Single swaps in a nanobody against a DUF1491 family protein

The target is a DUF1491 family protein from Rhodobacterales: MTRLVTEFWVHAYIKRLELQNISAYVIAHGDNTAGAVLVKVATLDGQARLMHRSYDLQNGDLSWNELSSGIESDVDALIAKQRSFDPDLWVIEVESSSGKHLLGKD

The starting binder is a nanobody (VHH): ELQLVESGGGLVQAGGSLTVSCAASGRAFSSYAMAWSRQAPGKERELVAGISVRGNTKYADTVKGRFTISRDNAKNTLYLQMNSLKPEDTAMYYCAASAGLLSTTPSVYDYWGQGTQVTVSG

Here is the predicted structure of the unmutated complex.
């Protein structure tokens, strides 16, 4: 199996968050098969982080990294720009006061 | 590791056409979202075109209708066909690759080529 279907990954991810009592929502539905995924982590204090997959500069492995962080409205503006550029994009909002997001290993 | 080498740049008259190419070597080219960015002297890099893993294309408004991005996964090559060229298109053109996200934000792209110069006279 050389490819993970994006729709299944998204559903599994949201389920894992639900099991940890972390609310999550799909705010943009992208391409079911191969859409890229952005994860917004809203810490419920007016701040947010935006996470994306990228290659680790040290070892070349695929991992989740921060694309942006700061005031939630600024993060939302960046999301809107990304969605405008790529309509195949998935965006997930994770509402987590602690910042816990379950992306990659902890 | 993915290595990217651009070629095909040169001098062209306004209104003319030019195709630039990006040869990729290393890991599976077909797994990357690919983009062309350009940088004119004294300006920041500007994304001009992107192509997703599935082949869906995106364009900056400044080049829409004039430029065409394409990929040939069998040859590990990315192309940018540039038509109706203007002096404003003069720039160093860079090939870039990401793990799947297409974006106007340069930090999204993990791999970059060294660029090929396109100069539009007139």
């Amino acid at each position: 199996m050389t490819r993970l279907v994006t729709e299944f990954w998204v559903h599994a991810y949201i389920k894992r968050l639900e099991l940890q009592n972390i609310s999550a929502y799909v705010i943009a539905h992208g391409d079911n098969t191969a859409g890229a995924v952005l994860v917004k982590v809203a810490t419920l204090d007016g701040q947010a982080r935006l996470m994306h997959r990228s290659y680790d500069l040290q070892n070349g492995d695929l991992s989740w990294n921060e694309l942006s962080s700061g005031i939630e409205s600024d993060v939302d503006a960046l999301i809107a720009k990304q969605r405008s550029f790529d309509p195949d994009l998935w965006v997930i909002e994770v509402e987590s006061s602690s910042g816990k997001h379950l992306l990659g290993k902890d | 590791e993915l290595q990217l080498v651009e070629s095909g740049g040169g001098l062209v008259q306004a209104g003319g056409s030019l195709t630039v190419s990006c040869a990729a070597s290393g890991r599976a080219f077909s797994s990357y979202a690919m983009a062309w960015s350009r940088q004119a002297p004294g300006k920041e890099r500007e994304l001009v075109a992107g192509i997703s893993v599935r082949g869906n294309t995106k364009y900056a408004d400044t080049v829409k209708g004039r430029f065409t991005i394409s990929r040939d996964n069998a040859k590990n090559t990315l192309y940018l066909q540039m038509n109706s060229l203007k002096p404003e298109d003069t720039a160093m053109y860079y090939c870039a690759a990401s793990a799947g996200l297409l974006s106007t934000t340069p930090s999204v792209y993990d791999y970059w080529g060294q660029g090929t110069q396109v100069t539009v006279s007139g």

The site on the target spans a helix bearing Gln82 and Phe85, strands bearing Leu38, His52, Ser54 and Tyr55, and loops bearing the acidic Asp31, Asp86 and Asp88. The binder's CDR3 loop lies across the strands and helix, CDR2 faces the acidic loops, and CDR1 reaches target Tyr55. Numbering is sequential along each chain and follows no antibody scheme.

All structures and outcomes here are computed predictions, and none is an experimental finding. Each candidate makes one swap in the reference, the best design so far, and is compared with it.

With S103T in CDR3, the candidate is far inferior by the score to the starting design. Binder Ser103 hydrogen bonds to target Gln82, whereas the threonine variant cannot be placed reliably. Threonine keeps the hydroxyl, so the added methyl branch may be what fits poorly.

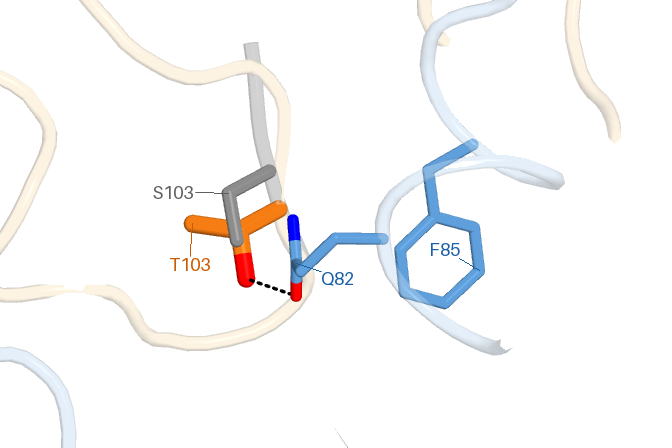
S103T beside target Gln82 and Phe85, with the old side chain gray, the new one orange and target residues blue. Only one of the repeated predictions is pictured each time, with dashes for its possible hydrogen bonds; only those that persist from model to model count as bonds in the text.

The CDR3 swap Y111N is inferior by the score. Binder Tyr111 rests against target Tyr55, and with asparagine the modelled complex is uncertain. A small amide probably cannot replace the contact between two aromatic rings.

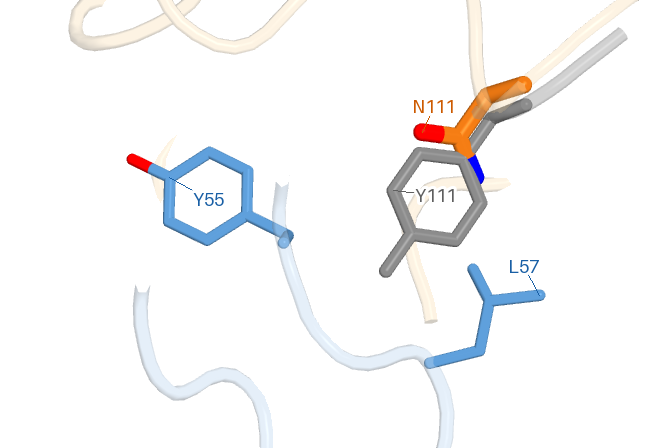
Y111N with target Tyr55 and Leu57.

T104D, also in CDR3, is superior by the score and becomes the reference. Binder Thr104 lies against target Phe85; aspartate keeps that contact and adds a salt bridge to target Lys81, the likely source of the gain. Elsewhere, binder Arg54 and Leu102 gain contacts with target Asp88 and Asp86, respectively. Binder Leu101 loses target Leu38, and the Leu102 backbone loses its hydrogen bond to target Gln82.

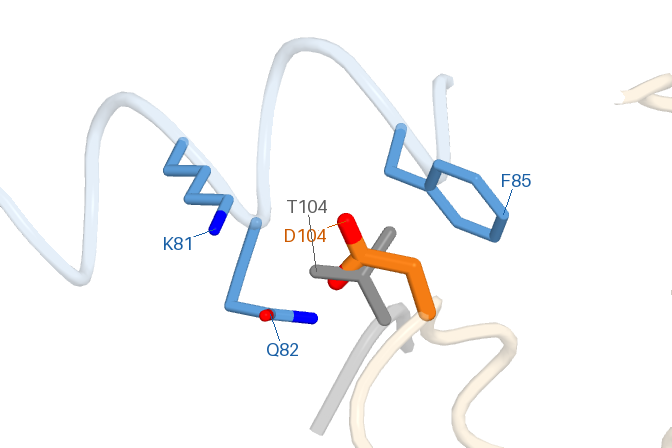
T104D with target Lys81, Gln82 and Phe85.

Further along CDR3, D110L gives an inferior candidate. Binder Asp110 sits against target Ser54 and Tyr55 and hydrogen bonds to the Tyr55 backbone. Leucine, whose side chain cannot form that bond, only grazes both. Binder Tyr32 and Tyr111 also lose target Tyr55, and new contacts from binder Tyr32 to target Leu57 and binder Leu101 to target Leu38 apparently do not compensate.

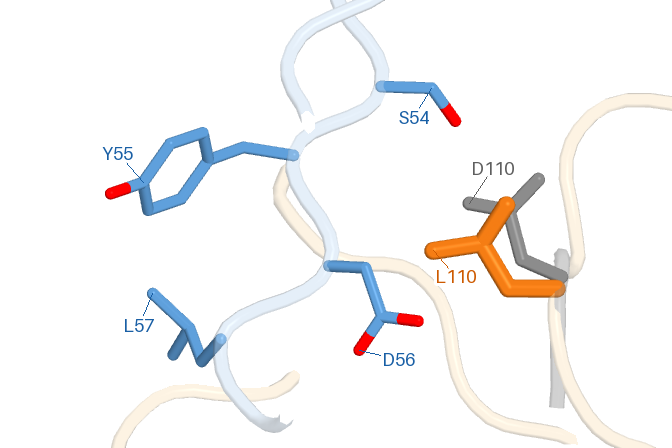
D110L with target Ser54, Tyr55, Asp56 and Leu57.

By the score, D104L is far inferior to the reference. Leucine removes the charge that pairs binder Asp104 with target Lys81, and no dependable arrangement emerges. This suggests that a hydrophobic side chain beside target Phe85 is a poor substitute for the salt bridge.

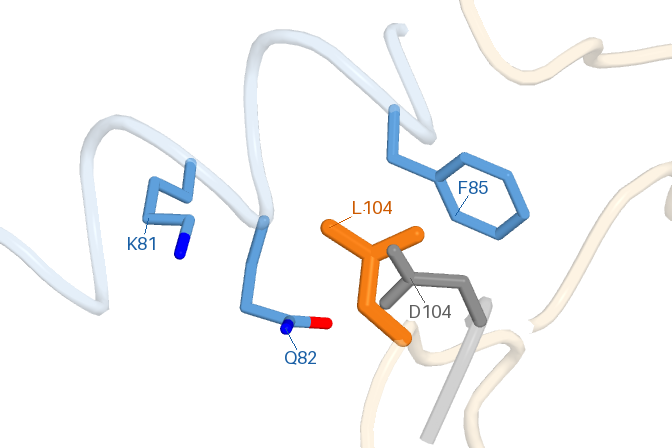
D104L with target Lys81, Gln82 and Phe85.

The candidate carrying G100L in CDR3 is far inferior. Binder Gly100 makes only glancing contact with target Ala36 and Asp86, and the position of the leucine is unresolved. The loop may need glycine's small size or backbone freedom, although the contacts do not settle this.

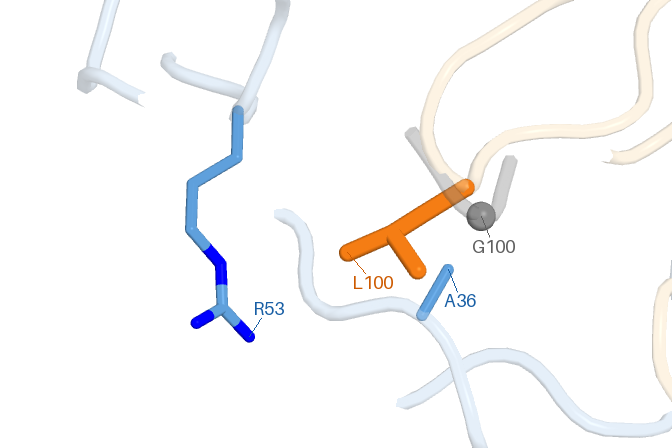
G100L with target Ala36 and Arg53.

D104Y is inferior by the score. Tyrosine leans on target Lys81 but gives up both the salt bridge and the contact with target Phe85, while the backbone of binder Leu102 regains its bond to target Gln82. Aspartate outranks threonine, leucine and tyrosine here, which points to a preference for negative charge.

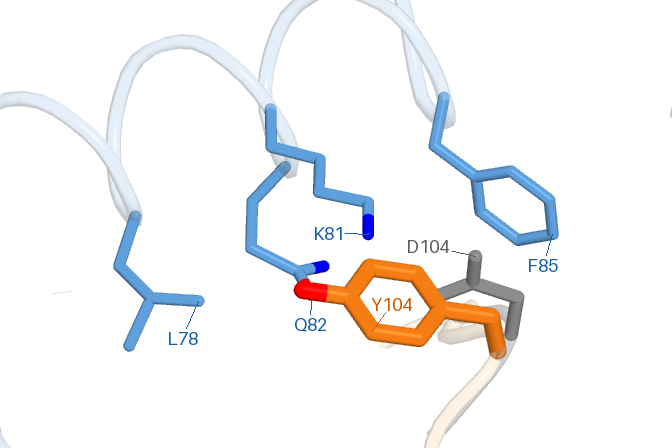
D104Y with target Leu78, Lys81, Gln82 and Phe85.

With D110E, the design is far inferior by the score. Glutamate keeps the charge of binder Asp110 but is one methylene longer, and the complex is no longer predicted with confidence. The hydrogen bond to the backbone of target Tyr55 plausibly depends on the shorter reach.

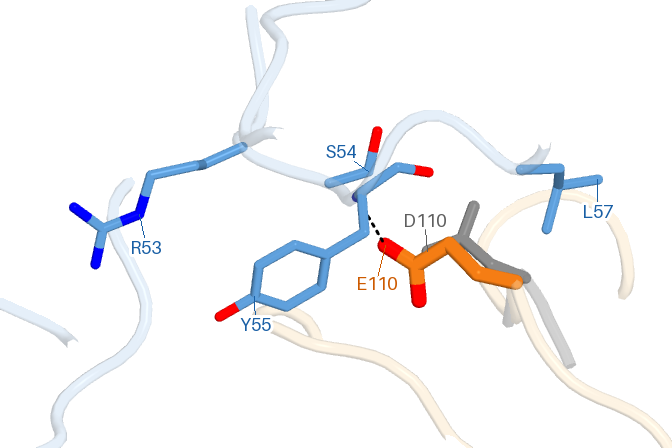
D110E with target Arg53, Ser54, Tyr55 and Leu57.

In CDR2, K58L is far superior by the score and is carried forward with T104D. In the outgoing reference, binder Lys58 touches target Phe85 and hydrogen bonds to the backbone of target Ser84. Leucine keeps only the Phe85 contact, offering the ring a compact, uncharged partner. Nearby, binder Arg54 gains a salt bridge to target Asp88, and binder Asn56 a hydrogen bond to target Asp86. Binder Ala99 also meets target Ser54, while binder Leu47 and Leu101 lose target Phe85 and Ala36, respectively. The gain may reflect both the nonpolar contact and a better seating of CDR2 on the acidic loop.

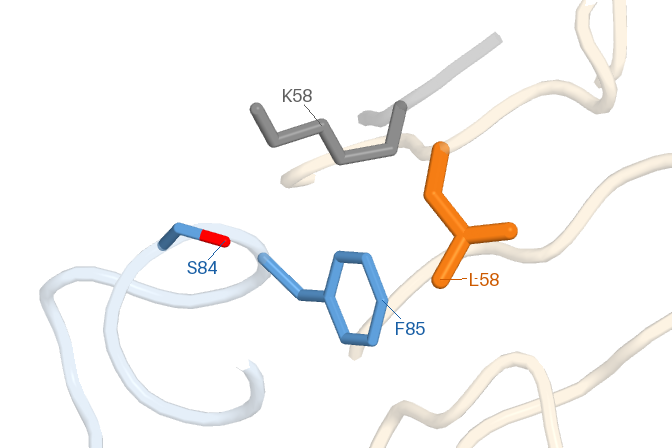
K58L with target Ser84 and Phe85.

Against this reference, D110R is far inferior. Arginine hydrogen bonds to target Ser54 and reaches target Leu57, but abandons the contacts that binder Asp110 makes with target Tyr55. Binder Arg27 in CDR1 also loses its contact with that tyrosine and its hydrogen bond to the backbone of target Gly60. Length again seems a likely problem.

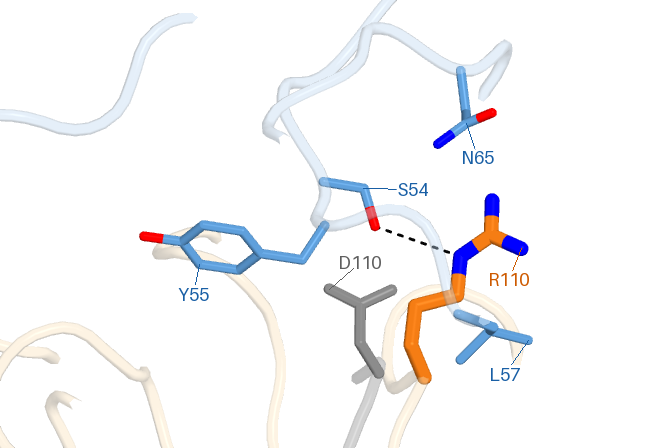
D110R with target Ser54, Tyr55, Leu57 and Asn65.

The CDR3 swap L101G is far inferior by the score. In the reference, binder Leu101 nestles against target Leu38 and His52. Glycine removes the side chain and leaves the binder's placement uncertain, consistent with leucine serving as a hydrophobic anchor.

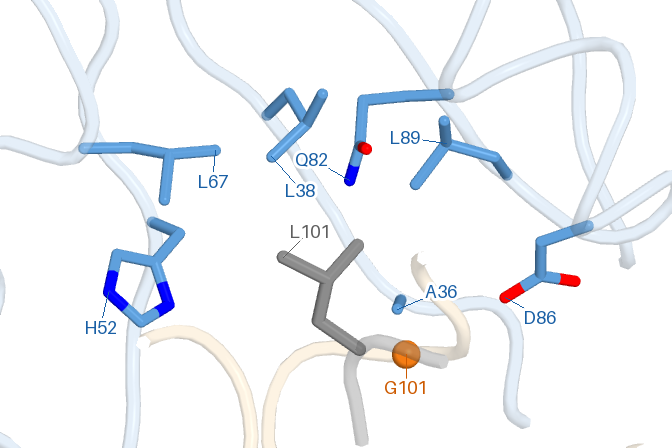
L101G with target residues including Leu38, His52 and Leu67.

At the same position, L101I is far inferior. Isoleucine still meets target Leu38 and His52, so the local contacts do not explain the result. Binder Arg27 loses target Tyr55 and Gly60, and binder Ala99 loses target Arg53. Branching closer to the backbone may shift the loop and its neighbours.

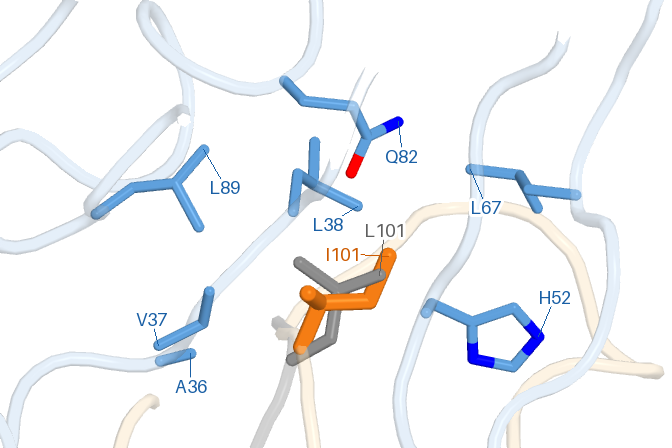
L101I with target residues including Ala36, Leu38 and His52.

A99I in CDR3 yields a candidate that is far inferior by the score. Binder Ala99 fits against target Arg53, Ser54 and Tyr55; isoleucine keeps the first two but exchanges Tyr55 for target Leu62. Binder Arg27 again loses target Tyr55 and Gly60, suggesting that the extra bulk displaces the binder from the tyrosine.

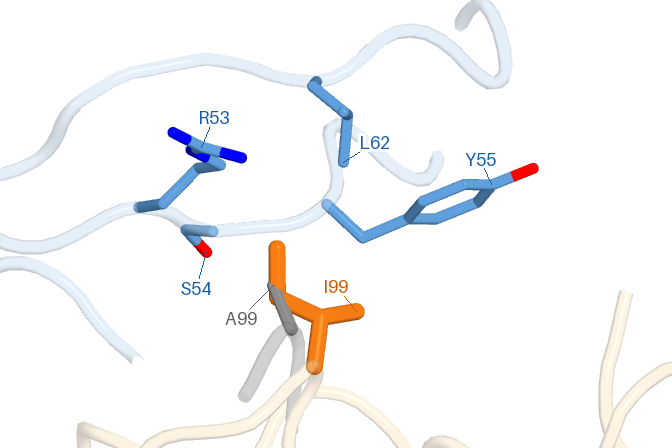
A99I with target Arg53, Ser54, Tyr55 and Leu62.

By the score, L58R in CDR2 is far inferior. Like leucine, arginine touches target Phe85, and it adds a hydrogen bond to that residue's backbone and a contact with target Pro87. Binder Leu47, Leu101 and Leu102 gain contacts too, but binder Arg27 loses target Tyr55 and Gly60, and binder Arg54 no longer packs against target Asp88. With both lysine and arginine below leucine, a long cationic side chain appears unsuitable despite its extra contacts.

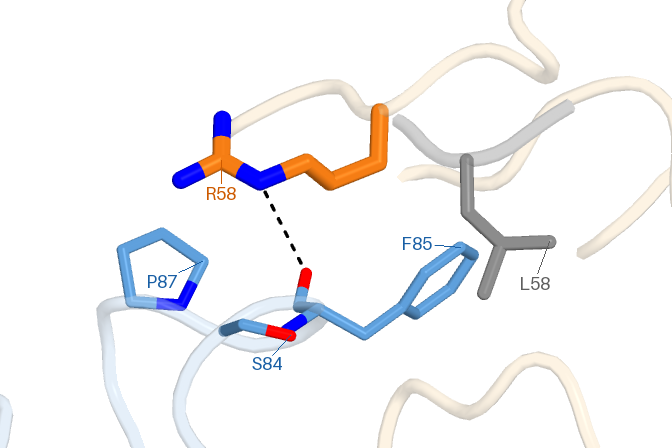
L58R with target Ser84, Phe85 and Pro87.

The S103Q candidate is far inferior by the score. Glutamine could in principle hydrogen bond to target Gln82 as binder Ser103 does, but no trustworthy complex results. Together with the threonine result, this suggests room for only a very small side chain.

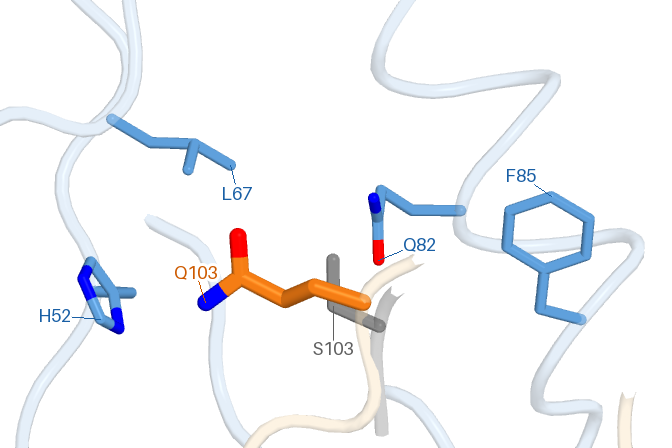
S103Q with target His52, Leu67, Gln82 and Phe85.

D110S is about level by the score, and the reference keeps Asp110. Serine preserves the contact with target Tyr55 and the hydrogen bond to its backbone, but not the contact with target Ser54. Binder Ala99 also loses target Arg53 and Ser54. Set beside leucine, glutamate and arginine, this implies that a short hydrogen-bonding side chain matters more than negative charge.

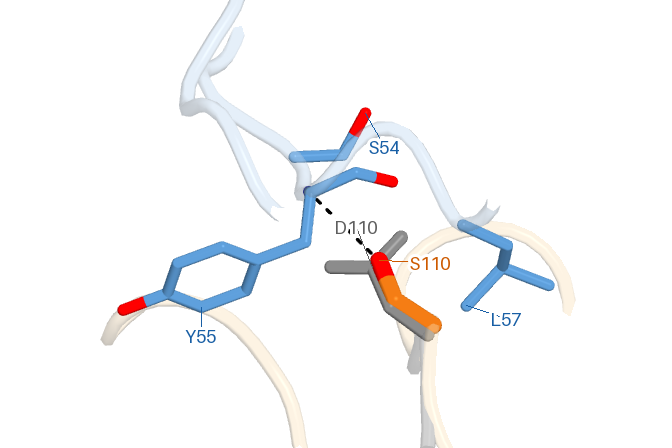
D110S with target Ser54, Tyr55 and Leu57.

The CDR2 swap N56D is far inferior by the score. Binder Asn56 hydrogen bonds to target Asp86 and Asp88 and touches target Pro87. Aspartate keeps the proline contact but replaces a hydrogen-bond donor with a negative charge close to both acids, so repulsion and the lost bonds are the likely causes.

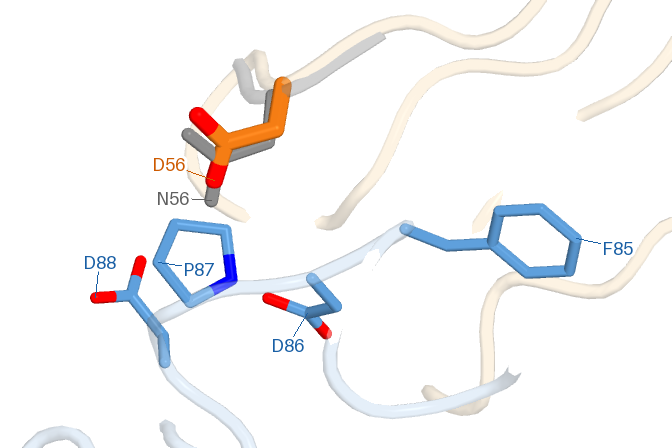
N56D with target Phe85, Asp86, Pro87 and Asp88.

The best design overall carries T104D and K58L. It is far superior to the start by the score, and its interface is predicted with confidence. Its sequence is: ELQLVESGGGLVQAGGSLTVSCAASGRAFSSYAMAWSRQAPGKERELVAGISVRGNTLYADTVKGRFTISRDNAKNTLYLQMNSLKPEDTAMYYCAASAGLLSDTPSVYDYWGQGTQVTVSG

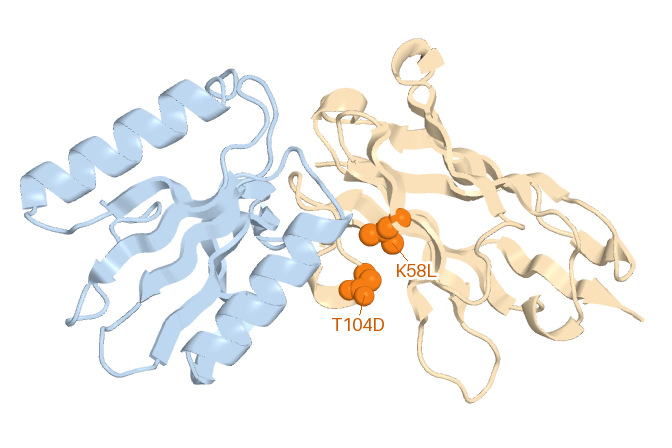
The final complex, with the target pale blue, the binder pale orange and the side chains changed by K58L and T104D as orange spheres.

At the target's helix, the predictions favor aspartate at binder position 104 to pair with target Lys81, leucine at 58 against target Phe85, and a small serine at 103 bonded to target Gln82. The acidic loops call for donors and positive charge, supplied by binder Asn56 at target Asp86 and Asp88 and by binder Arg54, which is not varied here, at target Asp31 and Asp88.

Along the strands, the predictions favor binder Leu101 against target Leu38 and His52, preceded by the small Ala99 and Gly100. Target Tyr55 is best served by an aromatic ring at binder position 111 and a short polar side chain, aspartate or serine, at 110, with binder Arg27 and Tyr32 also in contact. In the binder, the predictions disfavor an acid at 56, long cations at 58, added bulk at 99, 100 or 103, glycine or isoleucine at 101, loss of the charge at 104, and long or nonpolar side chains at 110.